The target is a GreA/GreB transcription elongation factor C-terminal domain-containing protein from a Chloroflexota bacterium: MARRGTSGQPRSHICGGLPVTESKDMVRVGSRVCVNDADGPVEFSIVVPAEADVAEARVSAESPLGRALLGRHVGDEVRYRAPGGVLAVTVVEVHG

The starting design is a 64-residue minibinder: SNLMLRLRIPLVNDKGERREVEVDAPEKYLEEAVRLRTRLVKANYPADWTFEVTVEEIGEAPNQ

Here is the predicted structure of the unmutated complex.
Amino acid sequence: MARRGTSGQPRSHICGGLPVTESKDMVRVGSRVCVNDADGPVEFSIVVPAEADVAEARVSAESPLGRALLGRHVGDEVRYRAPGGVLAVTVVEVHG
Amino acid sequence: SNLMLRLRIPLVNDKGERREVEVDAPEKYLEEAVRLRTRLVKANYPADWTFEVTVEEIGEAPNQ
């Protein structure tokens, strides 16, 4: 029996559900961040406002979520005001 | 068939400023695309913006 890696649509914006770990990495402009909420995990980059792009999963550092995430570490819960109400997410991964 | 769809998310704020997010996706990935982009819109835009998610057919991709 053979296992074959076939090209398909890879997961590019969904984090892998990392276990809670201590991380020295702080969220900053340039970080890739995975957060989790009731809708599950999502991964995106924190960028300067001019580079923000929802289609490319680039979140502005000056956006509500971006501002709430700057300076945070894995395990932190943050709240922010969004269209449709106040949301909360937990930081699961920080890279860069 | 492999139907291609266009996801459009027009946004408007209290000042009447407008933006639009546009993403094309095969039909089989539409639910994932809608979920992801909706979450990212909510992440990127403050509360004084409103938005609507719309989907339109744009054609078929080759299915080979």
């Amino acid at each position: 029996m053979a296992r074959r890696g076939t090209s398909g649509q890879p997961r590019s914006h969904i984090c892998g559900g990392l276990p809670v770990t201590e991380s020295k990495d702080m969220v900053r402009v340039g970080s890739r961040v995975c957060v989790n909420d009731a809708d599950g995990p999502v991964e995106f980059s924190i960028v300067v406002p001019a580079e923000a792009d929802v289609a490319e999963a680039r979140v502005s550092a000056e956006s509500p979520l971006g501002r709430a995430l700057l300076g945070r570490h894995v395990g932190d819960e943050v709240r922010y005001r969004a269209p449709g109400g106040v949301l909360a997410v937990t930081v699961v991964e920080v890279h860069g | 068939s492999n139907l291609m769809l266009r996801l459009r998310i027009p946004l408007v704020n209290d000042k009447g400023e407008r933006r639009e997010v546009e993403v094309d996706a095969p039909e089989k990935y539409l639910e994932e695309a809608v979920r992801l982009r909706t979450r990212l819109v909510k992440a990127n835009y403050p509360a004084d913006w409103t938005f609507e998610v719309t989907v339109e057919e744009i054609g078929e991709a080759p299915n080979q």

The site combines hydrophobic side chains, including Val42, Phe44, Val54 and Leu65, with exposed backbone and an acidic loop carrying Asp37 and Asp39. The binder lays its first helix across this surface, flanked by two of its strands and the loop after the helix. All structures and binding outcomes here are computed predictions, not measurements. Each variant is compared with its parent, the best design so far.

After R39G and A43P, the binder is predicted to lose affinity. In the parent's helix, Arg39 forms a salt bridge with target Asp37, and Ala43 hydrogen-bonds through its backbone to target Ser63 and Leu65. The variant cannot be placed reliably on the target. Glycine removes the charge, and both replacements tend to destabilize helices, so either could be responsible.

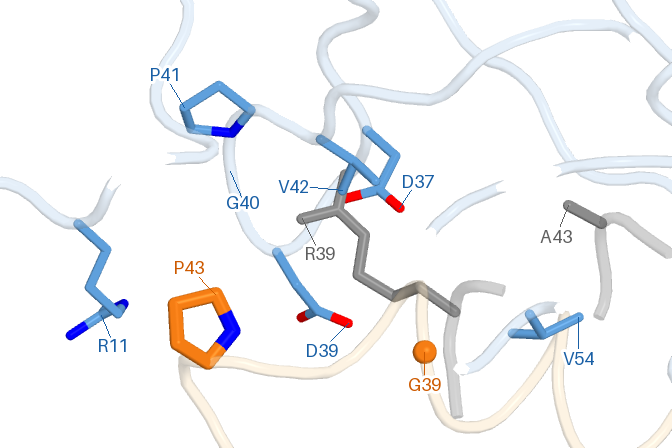
R39G and A43P, with old side chains in gray, new ones in orange, and target residues including Asp37, Asp39 and Val42 in blue. These views use one predicted model apiece and draw its polar contacts as dashes; the text goes by what most predictions agree on, which may be fewer bonds.

The V41E variant's modelled grip is looser than before. The binder's Val41 rests against target Val54, whereas glutamate yields no dependable bound structure. A charge on this part of the helix probably suits that hydrophobic neighbor poorly.

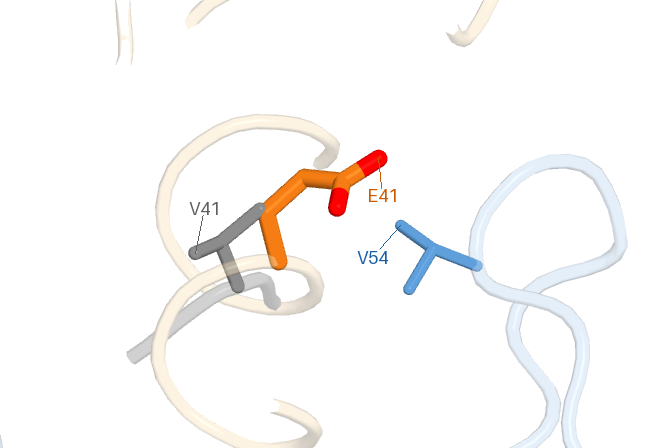
V41E beside target Val54.

Together, V41L and A47G are predicted to be unfavorable for binding. The original residues touch target Val54 and Arg81, respectively, and the variant's placement is uncertain. Leucine may be too bulky, or glycine may slacken the loop, but the effects cannot be separated.

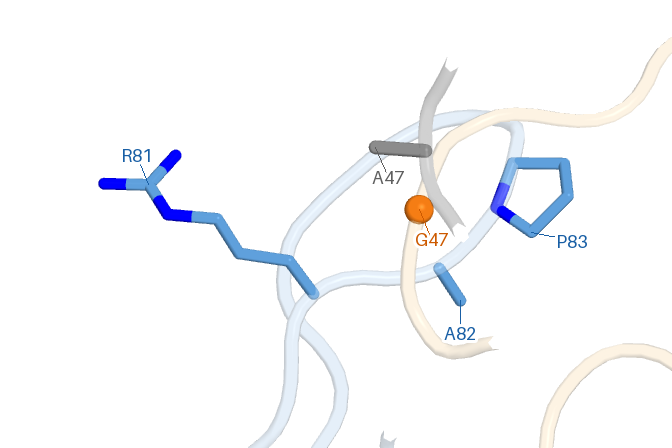
A47G near target Arg81, Ala82 and Pro83, with the variant overlaid on the parent's pose.

For A47V, the computed outcome is negative. Alanine in this binder loop lies against target Arg81, and with valine no convincing complex emerges. A branched side chain may be hard to accommodate here.

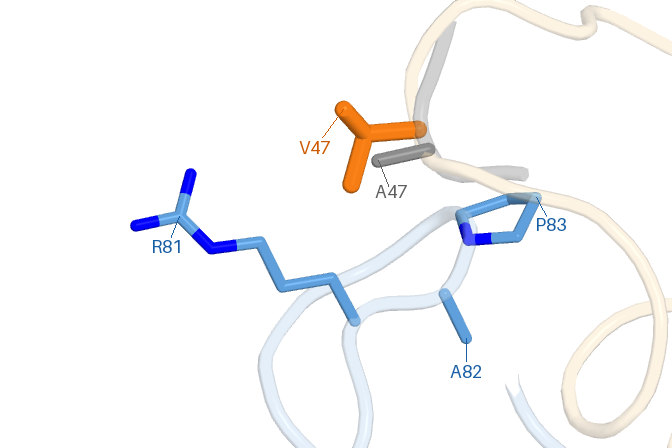
A47V with target Arg81, Ala82 and Pro83.

With A43Q, the binder is expected to show lower affinity than its parent. Its Ala43 sits close enough to target Leu65 for both packing and a backbone-to-backbone hydrogen bond. The variant has no trustworthy pose, but glutamine plausibly crowds that close approach.

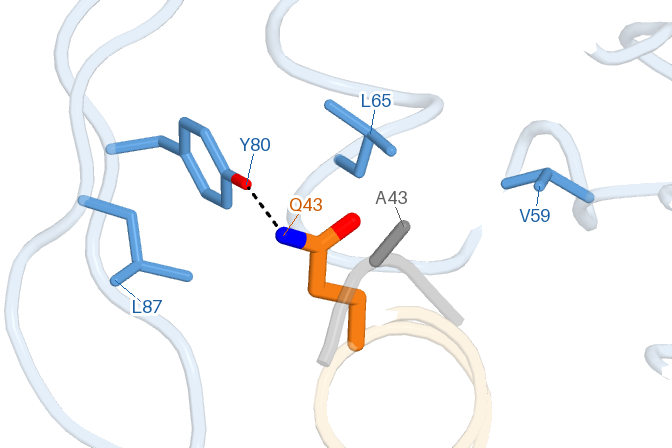
A43Q among target Val59, Leu65, Tyr80 and Leu87.

The variant carrying L36A and Y45E has a looser predicted hold. In the parent, helix residue Leu36 leans on target Val42, while loop residue Tyr45 skims target Val54, Pro64 and Pro83, among others. The new contacts cannot be assigned with confidence, and either lost bulk or added charge could matter.

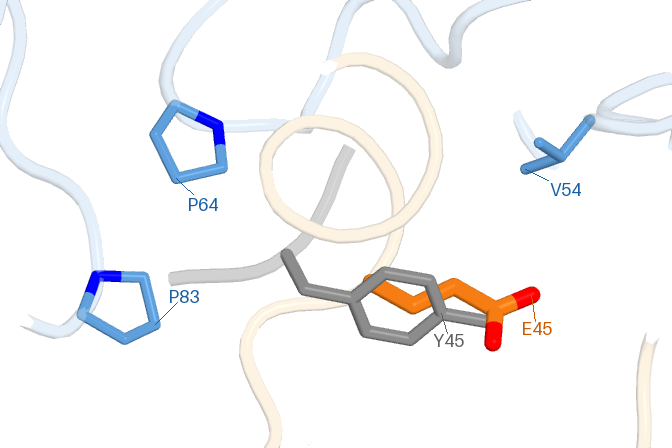
Y45E with target Val54, Pro64 and Pro83.

N44H is predicted to be strongly favorable and becomes the new parent. Asparagine at this helix position contacts target Val54 and Val59 and hydrogen-bonds to the backbone of Arg58 and Ser60. Histidine keeps the Val54 contact and the Ser60 bond, and packs against target Ser60 and Ser63. Its ring may fill this partly polar spot better, although contacts also shift elsewhere: binder Leu40 gains target Val42, for example, while binder Val41 loses target Val54.

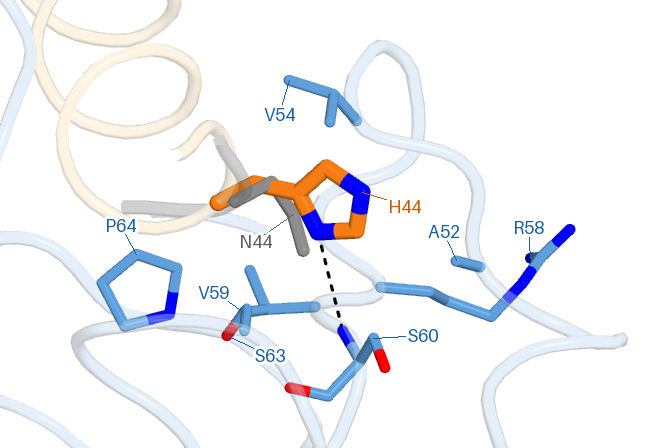
N44H with target Val54, Arg58, Val59, Ser60 and Ser63.

Computed against this parent, E22R comes out about level and is not kept. Both side chains on the binder's second strand only graze target Ala55, which may explain why reversing the charge matters so little.

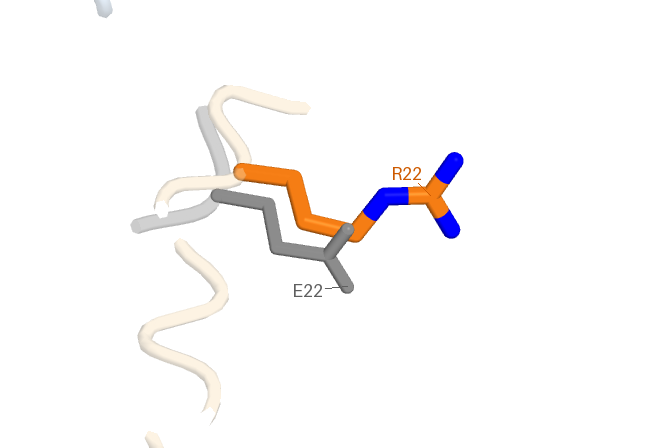
E22R, with no target residue near enough to draw.

After W49M, predicted affinity falls sharply. Tryptophan and methionine in the third strand both make only glancing contact with target Pro83, so direct contacts do not explain the drop. Binder Pro46 does lose its packing against target Pro64, hinting that the tryptophan supports the neighboring loop.

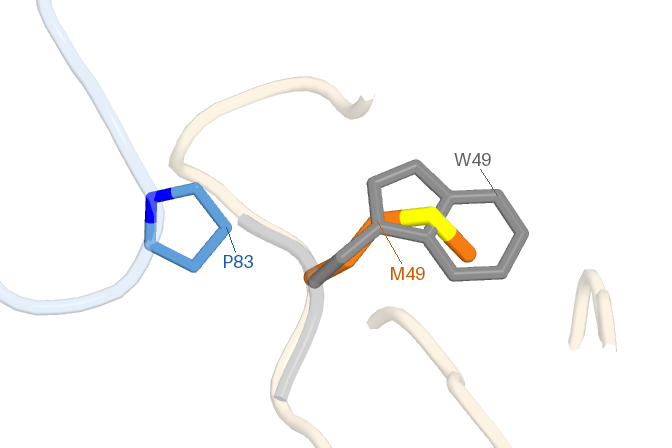
W49M beside target Pro83.

The L36K variant's modelled grip is tighter, and the replacement is carried forward. Lysine lies against target Val42 just as leucine does, so the contacts offer no clear cause. Its hydrocarbon stem may preserve the packing while its charged tip suits the solvent and this acidic stretch of the target.

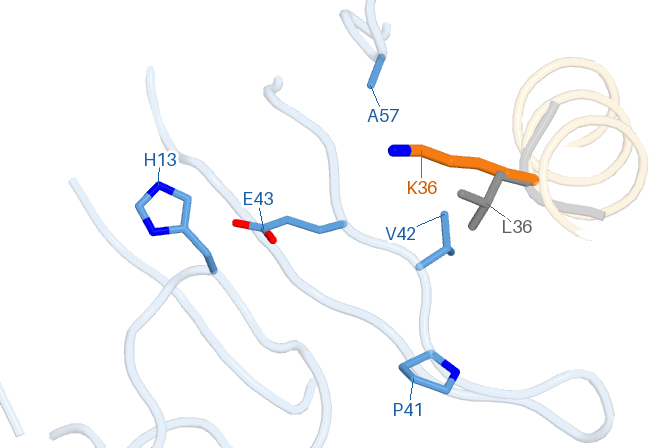
L36K with target Pro41, Val42, Glu43 and Ala57.

K42T is predicted to be highly unfavorable. The binder's Lys42 reaches from the helix to target Leu87, whereas threonine merely brushes target Ala82 and Pro83. Binder His44 also loses contact with target Ser63. Threonine is probably too short, and its branching is less suited to a helix.

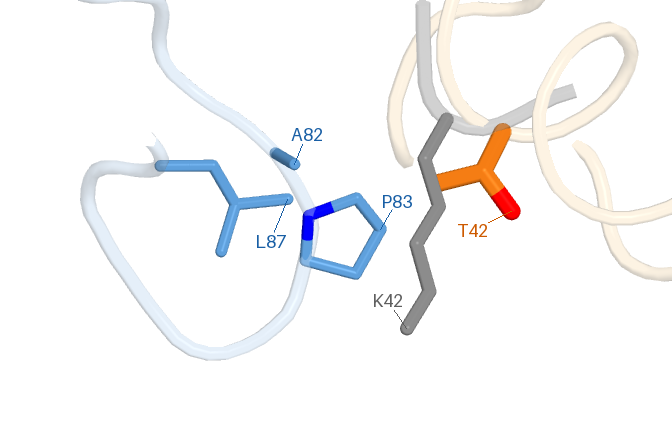
K42T with target Ala82, Pro83 and Leu87.

For Y45Q, the computed result is strongly negative. The binder's Tyr45 touches the target only lightly, around Val54, Pro64 and Pro83, yet glutamine leaves no reliable binding pose. The ring's small contacts may add up, or it may hold the loop in shape.

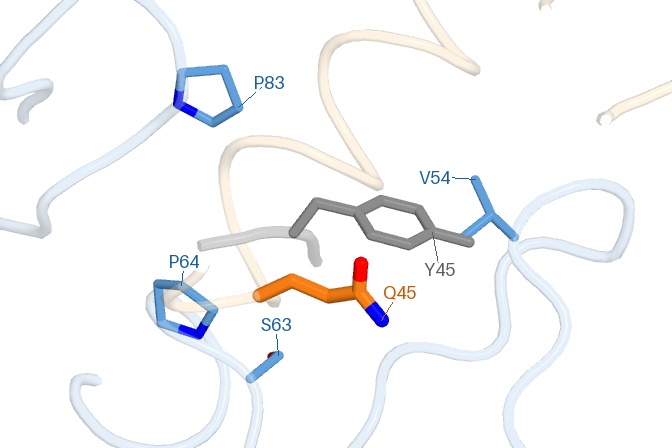
Y45Q near target Val54, Ser63, Pro64 and Pro83, with the variant overlaid on the parent's pose.

With P46I, the binder is expected to suffer a large loss of affinity. Its Pro46 nestles against target Pro64, and where isoleucine would sit is unresolved. Since both are hydrophobic, proline's shape and backbone rigidity are probably what count.

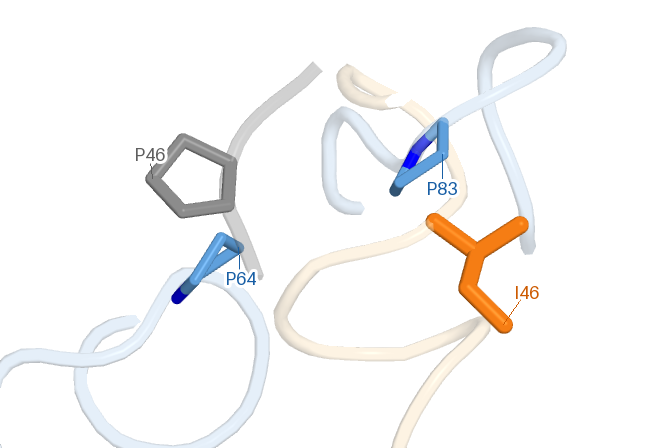
P46I near target Pro64 and Pro83, with the variant superimposed on the parent's pose.

The variant combining R37H and H44E is predicted to hold more tightly, and both replacements are kept. Binder His37 retains arginine's packing and hydrogen bond at target Ala55 and adds contact with Val54. Binder Glu44 gives up histidine's packing against target Ser60 and Ser63, but still touches Val54 and bonds to the Ser60 backbone. Neither helix replacement is tested alone, so the gain belongs to the pair.

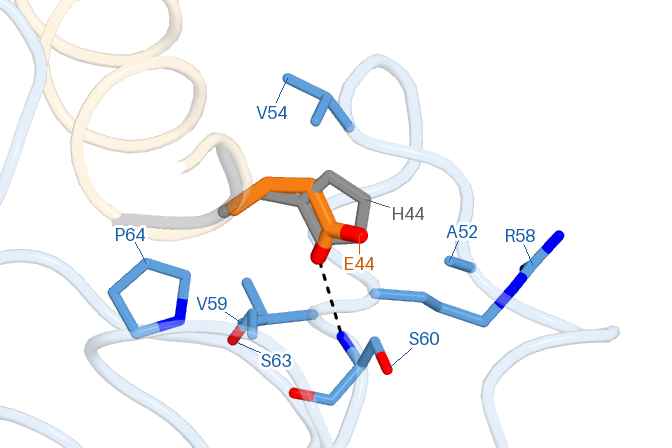
H44E with target Val54, Ser60, Ser63 and Pro64.

V21D is modelled as very unfavorable for binding. Valine on the binder's second strand covers target Val54 and Ala55, while aspartate keeps only Val54. Pressing a carboxylate against this nonpolar patch probably strips away water with little in return.

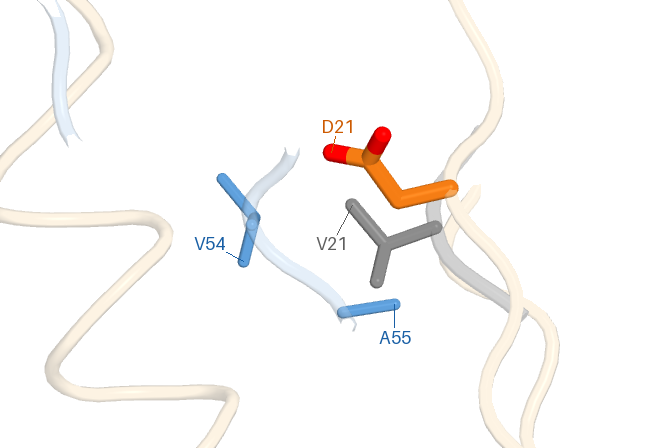
V21D beside target Val54 and Ala55.

For K36R, the computed outcome is essentially flat, so lysine stays. In this parent, Lys36 only skirts target Val42 and Ala57, and arginine adds just a faint touch on Glu43. Either long, positive side chain seems acceptable at this rim.

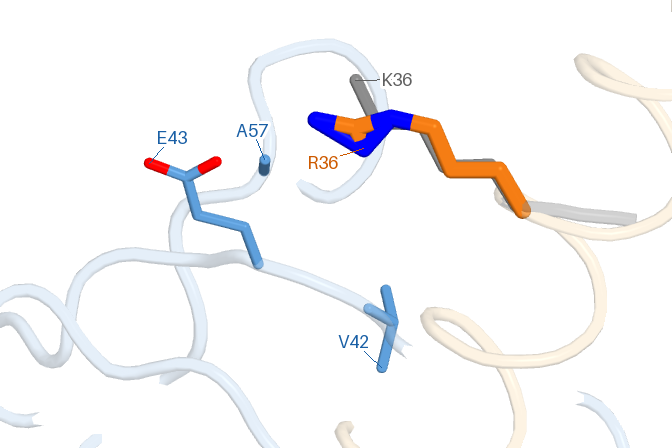
K36R with target Val42, Glu43 and Ala57.

The best design carries L36K, R37H and N44E relative to the start, with a confidently modelled interface and far better predicted binding: SNLMLRLRIPLVNDKGERREVEVDAPEKYLEEAVRKHTRLVKAEYPADWTFEVTVEEIGEAPNQ

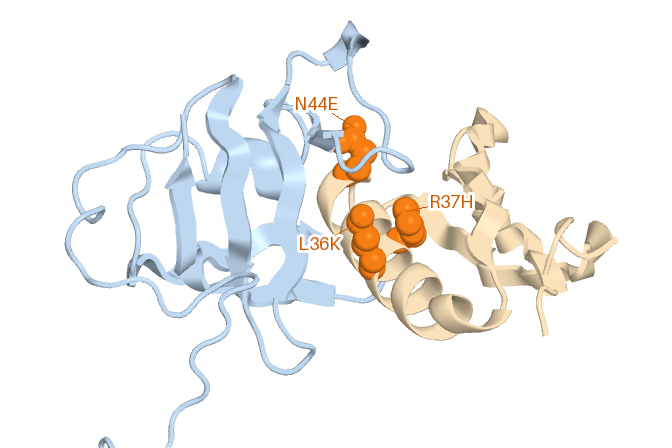
The final complex, with the target in pale blue, the binder in pale orange and side chains that differ from the start as orange spheres.

The predictions favor a binder that covers the target's hydrophobic patches and hydrogen-bonds to the backbone beside them. Binder Val21 and Val23 supply nonpolar cover for the target's Val54–Ala55 patch, while binder Leu40 meets target Val42, Phe44 and Ala57. Along the helix, Arg39 pairs with target Asp37, a long Lys42 reaches target Leu87, and a small Ala43 fits against target Leu65.

Binder positions 37 and 44 call for side chains that both pack and bond to the target backbone, at Ala55 and Ser60 respectively. Histidine is favored over asparagine at 44, and His37 with Glu44 fares better still. At binder position 36, lysine or arginine suits the edge of the site.

The models argue against negative charge at binder positions 21 and 41, extra bulk at 43 and 47, and a short, branched side chain at 42. They also favor keeping the binder's Tyr45, Pro46 and Trp49, even though the two aromatic residues hardly touch the target.